The target is a phosphotransferase from Hyphomicrobiales.

Target sequence: MLTFVEGESPHPYPWIDDALPMVGAILRDLHRATATFVPPMDATWRPWFGRKLGRASTIGHCDTGAWNIIAQQGMPVALIDWEEAGPVDPIVEVAQACWLNALLFDDDLAEKLGLGSVEARGRQVRMLLDGYELPHIKRVGFMGMVRDFAVLNAANEISSNLARRDTDPAGLLEAVIWRARSAGWLVKHHDTLDRIVAGVS

Starting binder sequence: MELRQEGDRLILEAENAPAQELAEALYLAPYLRRKYEEEGYDFRAERSVADFELGGRFSMRMTFSITRRRRRR

Folding the sequences together gives this model.
């Protein structure tokens, strides 16, 4: 059987709503499958700031943006670019995936890309969590985790790029800006997003 | 799970495999990078894909390039 699926990422445009539960289900299956793997003592993993958040109990993809997901007819079927893969707390990877697949970006970027309302994107987060089968008790405080992840990711872009000798200053600035603007947007809309994600569905 | 070499490329594949083989493949990649780098090679990930199939099974291909480092002089 051919394993290398035709298709393309929807990035930079939004997923259809029905795709979000499937993104969640893929991550659920990945995390469940890797929860019992015990890496050898001498394992080395590519450094990534998210490995130190929470308790790393699974092996994840760790770069689960829409650009790394291949879709057929708008539905996710495969993950690509596993270079960041390694130990991660599954809730941290779920937070990253929700941030990057419900496109929780600031208003300027939302207008440019034709993204839905705050409420529509909050519902997409909820749909992803439903497909992941995240227990409702664990949804309390989840949007705070997403916000915190966005802040830390922006800070990590600075540290990571300063360590590289081929850093383009304009590219670094752009990478920091959109992440920081998204984090600010998440602060601004926290109560609305929290109610949608942590409330009764 | 199968590892083979084609010229300057290493290819790690699995077809319709239990998900534990994905975890093993994800560990094996950084292990191979370390071993080849210790022997004087540059090791670079090229393409990696995992296709998630019904029943919790998967297929995957990870491709790496291995090229011997040259001395500067």
């Amino acid at each position: 059987m051919l394993t290398f699926v035709e298709g393309e990422s929807p990035h930079p445009y939004p997923w259809i709503d029905d795709a979000l539960p499937m993104v969640g289900a893929i991550l659920r299956d990945l995390h469940r499958a890797t929860a019992t793997f015990v890496p050898p003592m001498d394992a080395t993993w590519r450094p990534w700031f998210g490995r130190k958040l929470g308790r790393a109990s699974t092996i994840g993809h760790c770069d689960t943006g829409a650009w790394n997901i291949i879709a057929q007819q708008g539905m996710p079927v495969a993950l690509i670019d596993w270079e960041e893969a390694g130990p991660v707390d599954p809730i941290v990877e779920v937070a990253q995936a929700c941030w990057l697949n419900a496109l929780l970006f600031d208003d300027d970027l939302a207008e440019k890309l034709g993204l839905g309302s705050v409420e529509a994107r909050g519902r997409q987060v909820r749909m992803l969590l439903d497909g992941y089968e995240l227990p409702h008790i664990k949804r309390v405080g989840f949007m705070g985790m997403v916000r915190d992840f966005a802040v830390l990711n922006a800070a990590n872009e600075i540290s990571s790029n300063l360590a590289r000798r081929d850093t383009d200053p304009a590219g670094l600035l752009e990478a920091v800006i959109w992440r920081a603007r998204s984090a600010g947007w998440l602060v601004k809309h926290h109560d609305t997003l929290d109610r949608i994600v942590a409330g009764v569905s | 799970m199968e590892l083979r070499q084609e010229g300057d490329r290493l290819i790690l594949e699995a077809e319709n495999a239990p998900a534990q083989e994905l975890a093993e493949a994800l560990y094996l990649a950084p292990y191979l990078r370390r071993k080849y780098e210790e022997e004087g090679y540059d090791f670079r990930a090229e393409r990696s894909v995992a296709d998630f199939e019904l029943g919790g099974r998967f297929s995957m291909r990870m491709t790496f390039s291995i090229t011997r480092r040259r001395r500067r002089r």

Every structure and every effect on binding described here is computed, not measured.

The first design changes the binder's leucine 26 to glutamate and is far less likely to bind, by the model. In the starting binder, Leu26 reaches from the first helix to the target's Ile59 and Trp82. With glutamate, the model finds no reliable placement for the binder, plausibly because a charge is costly to bury against these nonpolar side chains.

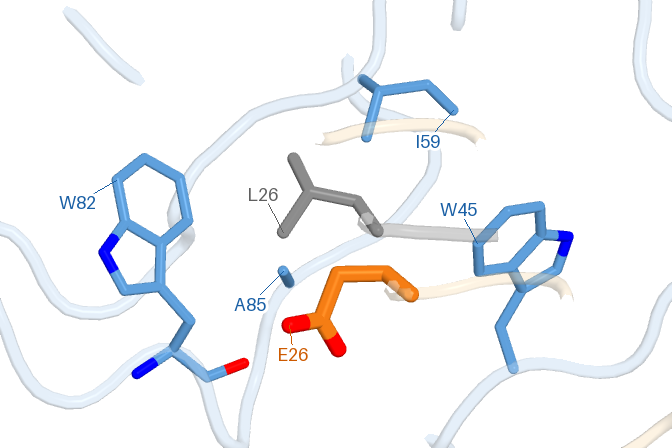
Leucine 26 to glutamate near the target's Ile59 and Trp82, with the old side chain gray, the new one orange and target residues blue. Dashes in these pictures mark polar contacts in a single prediction; only those that persist from model to model count as bonds in the text.

Changing leucine 22 to isoleucine and leucine 26 to phenylalanine makes predicted binding much less likely. Leu22 only grazes the target's Leu30, while Leu26 has the firmer contacts, and the altered binder cannot be placed with confidence. The aromatic ring may be too bulky, although the β-branched isoleucine could also strain the helix.

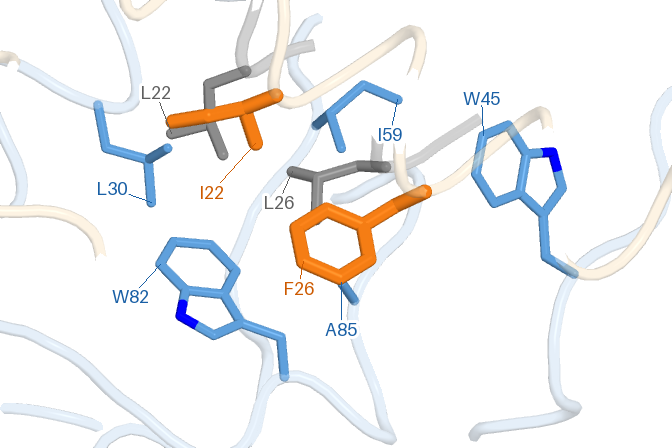
Leucine 22 to isoleucine and leucine 26 to phenylalanine, with the target's Leu30, Ile59 and Trp82.

With leucine 26 to asparagine and tyrosine 27 to isoleucine, the model rates binding far less likely. Tyr27 normally lies across the target's Phe37, Pro40, Ala43 and Trp45, so two neighboring sources of hydrophobic contact change at once. No dependable complex emerges, and the loss cannot be assigned to either substitution.

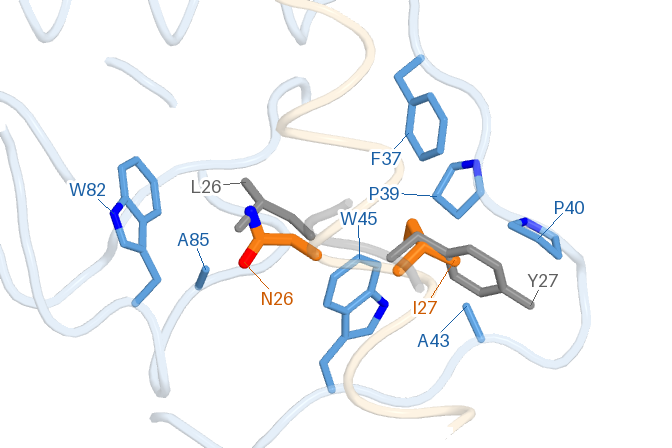
Leucine 26 to asparagine and tyrosine 27 to isoleucine, with the target's Phe37, Pro40, Trp45 and Trp82.

Alanine 14 to leucine, in the binder's second strand, gives a design that is far more likely to bind, by the model. The alanine skims the target's Thr3, and the leucine merely skims Leu2, so direct contact explains little. Elsewhere, the binder's Val49 gains contact with the target's Val5, and its Met60 with Trp82. The larger side chain may help by settling the binder's own sheet. This design becomes the running best.

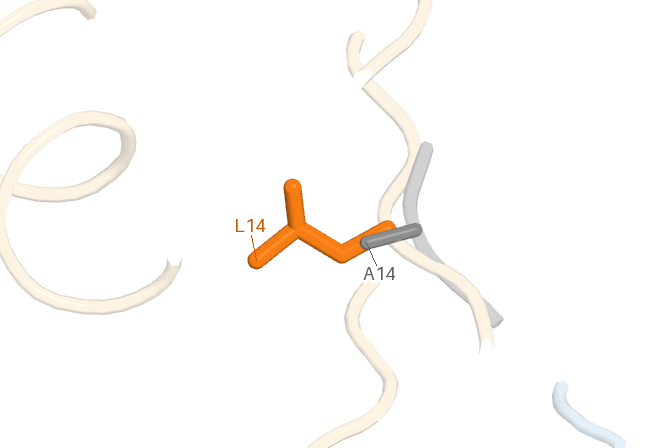
Alanine 14 to leucine, with no target residue near enough to be drawn.

Glutamine 20 to arginine, together with tyrosine 27 to valine, leaves the predicted likelihood of binding about the same. Either residue at position 20 just brushes the target's Phe37. Val27 gives up Ala43 but still meets Phe37, Pro40 and Trp45, suggesting that a smaller nonpolar group can serve on this patch. Neither substitution is kept.

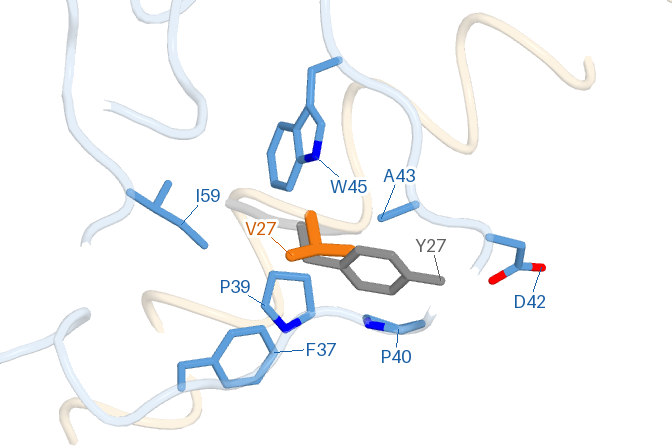
Tyrosine 27 to valine, with the target's Phe37, Pro40, Ala43 and Trp45.

The next design takes valine 49 to isoleucine and alanine 50 to valine, and the model finds it much more likely to bind. Both sit in the binder's third strand, which pairs with a target strand. Val49 rests on the target's Val5 and Ile80, whereas Ile49 reaches Phe4, Ala78 and Ile80. Val50 preserves the backbone hydrogen bond to Leu79 and the contact with Trp82.

The binder also gains contacts from Glu15 to the target's Leu2, Tyr27 to Pro39 and Pro30 to Ala43, while its Met60 leaves Trp82. Added nonpolar bulk and the preference of β-branched residues for strands are both plausible reasons for the gain. The pair enters the running best.

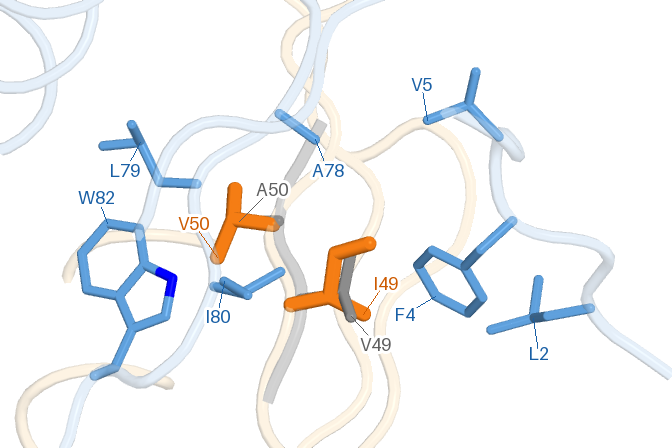
Valine 49 to isoleucine and alanine 50 to valine, with the target's Phe4, Ala78, Leu79, Ile80 and Trp82.

Lysine 35 to arginine produces a design about as likely to bind as the running best, by the model. Neither side chain holds a lasting contact with the target from this helical position, so exchanging one positive charge for another has little to act on. The lysine stays.

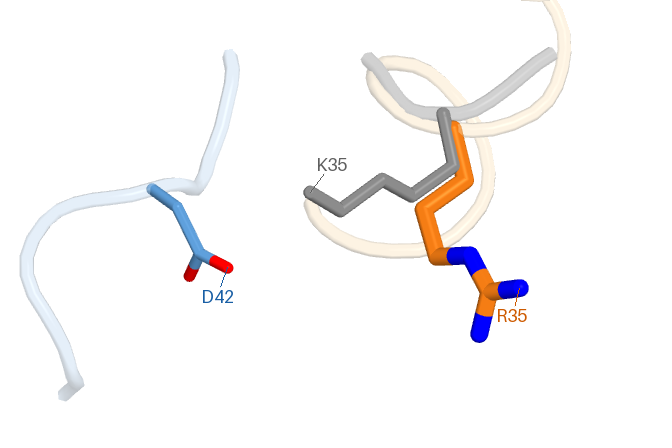
Lysine 35 to arginine, with the target's Asp42.

When phenylalanine 52 goes to isoleucine, binding is predicted to be far less likely. From the third strand, Phe52 reaches the target's Ile26, Leu30, Leu79 and Trp82. Isoleucine keeps Ile26 and the backbone hydrogen bond to Val77, but trades the deeper contacts for Val77 and Ala78. The binder's Phe58 also comes away from the target's Asp29 and Ala33, and its Pro30 from Ala43. The pocket appears to need the ring's length and breadth, so the phenylalanine is retained.

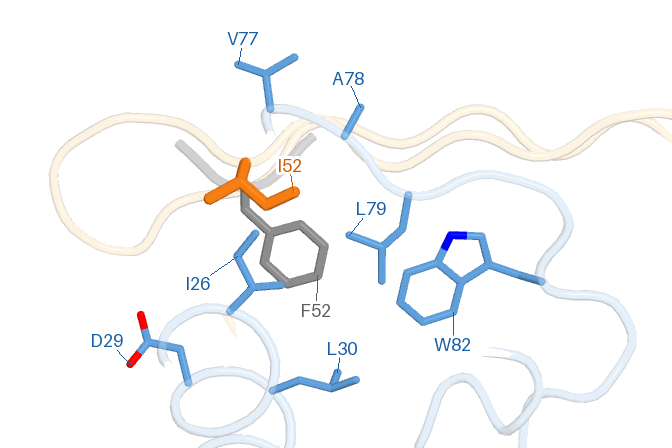
Phenylalanine 52 to isoleucine, with the target's Ile26, Leu30, Val77, Leu79 and Trp82.

A design combining alanine 19 to proline, arginine 34 to serine, aspartate 51 to valine and methionine 62 to phenylalanine is more likely to bind, by the model. Pro19 keeps the contact with the target's Ala33, and Phe62 the one with Trp82. Ser34 lets go of Asp42 and only grazes Thr44. Val51 lies against Phe4 and Val5 as the aspartate did, without its hydrogen bond to the Val5 backbone.

Meanwhile, the binder's Arg33 gains a hydrogen bond to the target's Thr44 backbone, and its Phe52 loses touch with Trp82. Removing a charge beside nonpolar residues may help, but no single substitution can be credited. All four pass into the running best.

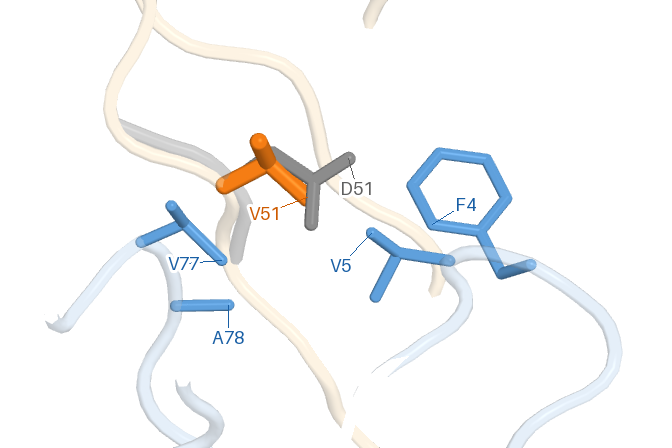
Aspartate 51 to valine, with the target's Phe4, Val5, Val77 and Ala78.

Alanine 23 to serine with alanine 45 to leucine makes no real difference to the modelled chance of binding. Ser23 stays against the target's Thr34 and Phe37 and adds a hydrogen bond to the Ala33 backbone. Leu45 meets Trp82 where the alanine met Glu83. The new hydrogen bond may only repay the cost of taking a hydroxyl out of water, or the two effects may cancel. Both alanines remain.

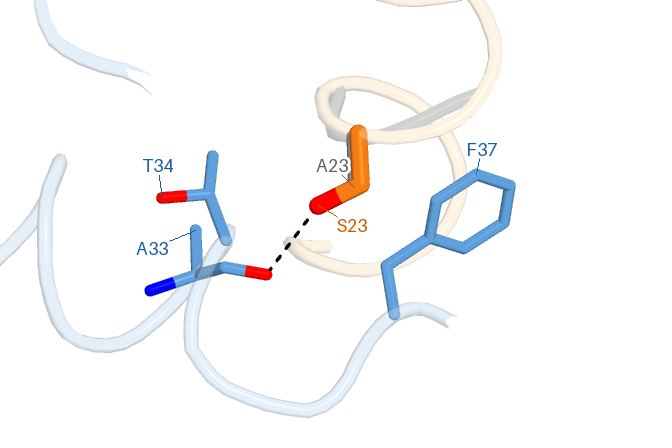
Alanine 23 to serine, with the target's Ala33, Thr34 and Phe37.

Proline 19 to leucine and leucine 26 to alanine together make the binder less likely to bind, by the model. Leu19 adds the target's Asp29 to the existing Ala33 contact, but Ala26 scarcely reaches Trp45, Ile59 and Ala85 and no longer meets Trp82.

The helix seems to shift. Its Gln20 picks up the target's Ala33, and its Leu22 picks up Leu30 and Trp82, while Glu24 loses Phe37, Tyr27 loses Pro39 and Arg33 loses its bond to Thr44. A cavity at position 26 is a plausible cause, though the change at 19 may contribute. The running best stands.

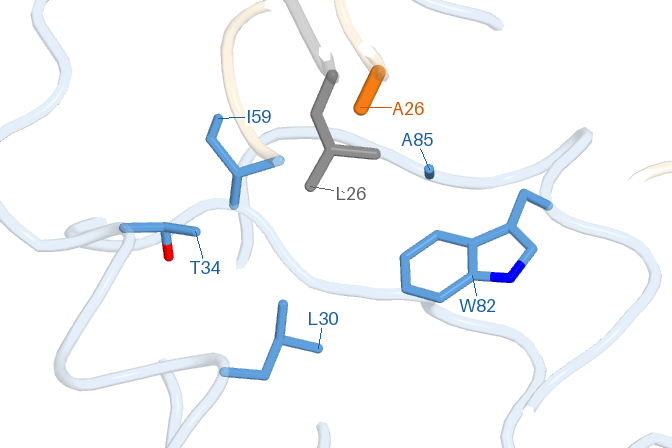
Leucine 26 to alanine, with the target's Leu30, Ile59, Trp82 and Ala85.

After valine 51 to leucine, the model sees binding as neither more nor less likely. The longer side chain moves from the target's Phe4 and Val5 to Leu2 and Val77, and the binder's Arg61 also leaves Phe4. One set of nonpolar contacts apparently stands in for another, and the valine is kept.

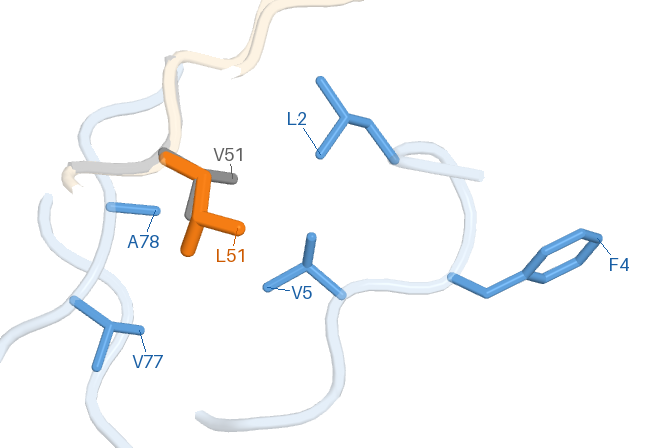
Valine 51 to leucine, with the target's Leu2, Phe4, Val5 and Val77.

The predicted chance of binding holds about level with proline 30 to arginine. Arg30 maintains the contact with the target's Trp45 and extends to Arg46. The binder's Arg33 exchanges its hydrogen bond to Thr44 for a salt bridge with Glu83, and Tyr27 slips off Pro39. Gains and losses seem to balance, and the proline stays.

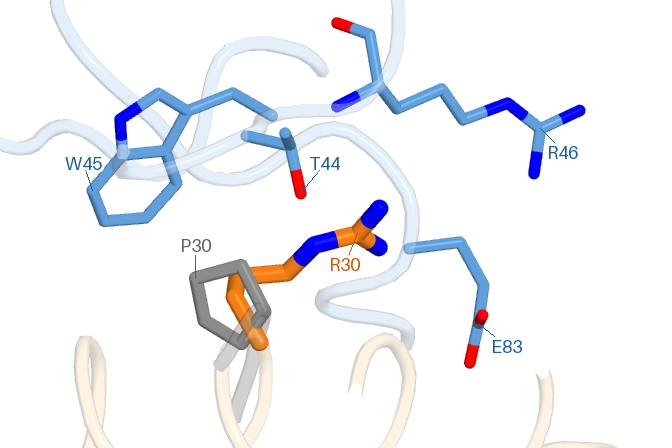
Proline 30 to arginine, with the target's Thr44, Trp45, Arg46 and Glu83.

Serine 48 to arginine, valine 50 to threonine, methionine 60 to glutamate and arginine 61 to serine yield a design far less likely to bind, by the model. Ser48 pairs its backbone with the target's Asp81, hydrogen bonds to the Asp81 and Trp82 backbones, and rests against Trp82. Arg48 sustains none of this. Thr50 still touches Trp82, but its backbone bond goes to that residue instead of Leu79.

In the fourth strand, Glu60 loses the methionine's faint contact with the target's Phe4, and Ser61 leaves Phe4 to skim Met1. The binder's Phe52 regains Trp82, but Leu26 loses Ile59, Arg33 loses Thr44 and Ala45 loses Glu83. Disrupted strand pairing is a likely explanation, though no substitution is isolated. None is carried forward.

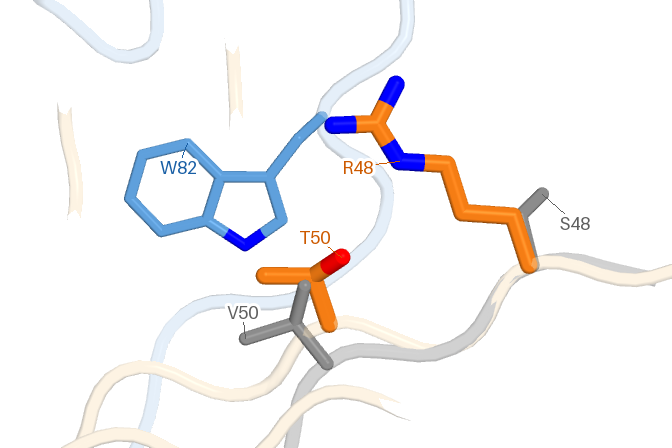
Serine 48 to arginine and valine 50 to threonine beside the target's Trp82, with the old binder overlaid on the new pose.

With arginine 61 to lysine, the design is about as likely to bind as before, by the model. Lys61 lies against the target's Leu2 in place of Phe4, and the binder's Ile49 and Val51 also lose Phe4. This end of the interface seems able to rearrange at little cost. The arginine is retained.

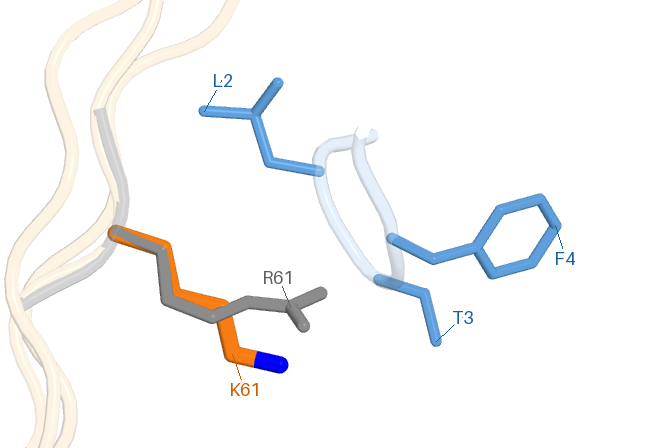
Arginine 61 to lysine, with the target's Leu2, Thr3 and Phe4.

The best design overall carries Leu14, Pro19, Ser34, Ile49, Val50, Val51 and Phe62. It has a confidently predicted interface and is far more likely to bind than the starting binder, by the model.

Final binder sequence: MELRQEGDRLILELENAPPQELAEALYLAPYLRSKYEEEGYDFRAERSIVVFELGGRFSMRFTFSITRRRRRR

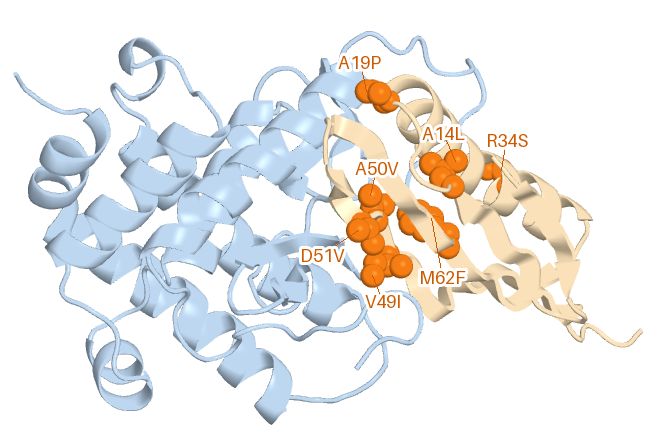
The final complex, with the target pale blue, the binder pale orange and side chains that differ from the start as orange spheres.

For this target, the predictions favor a binder strand paired with the backbone at Val77, Leu79 and Asp81, alongside a helix covering the neighboring hydrophobic surface. On the strand, they favor a small hydrogen-bonding serine at 48, branched nonpolar residues at 49 and 50, valine or leucine at 51, and phenylalanine at 52, facing the target's Ile26, Leu30 and Leu79. On the helix, they favor leucine at 26 against the target's Ile59 and Trp82, and a side chain with nonpolar surface at 27 over Phe37 and Pro40. Leucine at 14 is favored despite little direct contact.

The predictions argue against a charge at binder position 26, and every design that replaces that leucine fares worse. They also disfavor shortening Phe52 to isoleucine and making polar or charged substitutions together across the third and fourth strands. Positions 30, 35 and 61 tolerate the substitutions tried, and the designs that add a hydrogen bond at 23 or a salt bridge at 33 bring no predicted gain.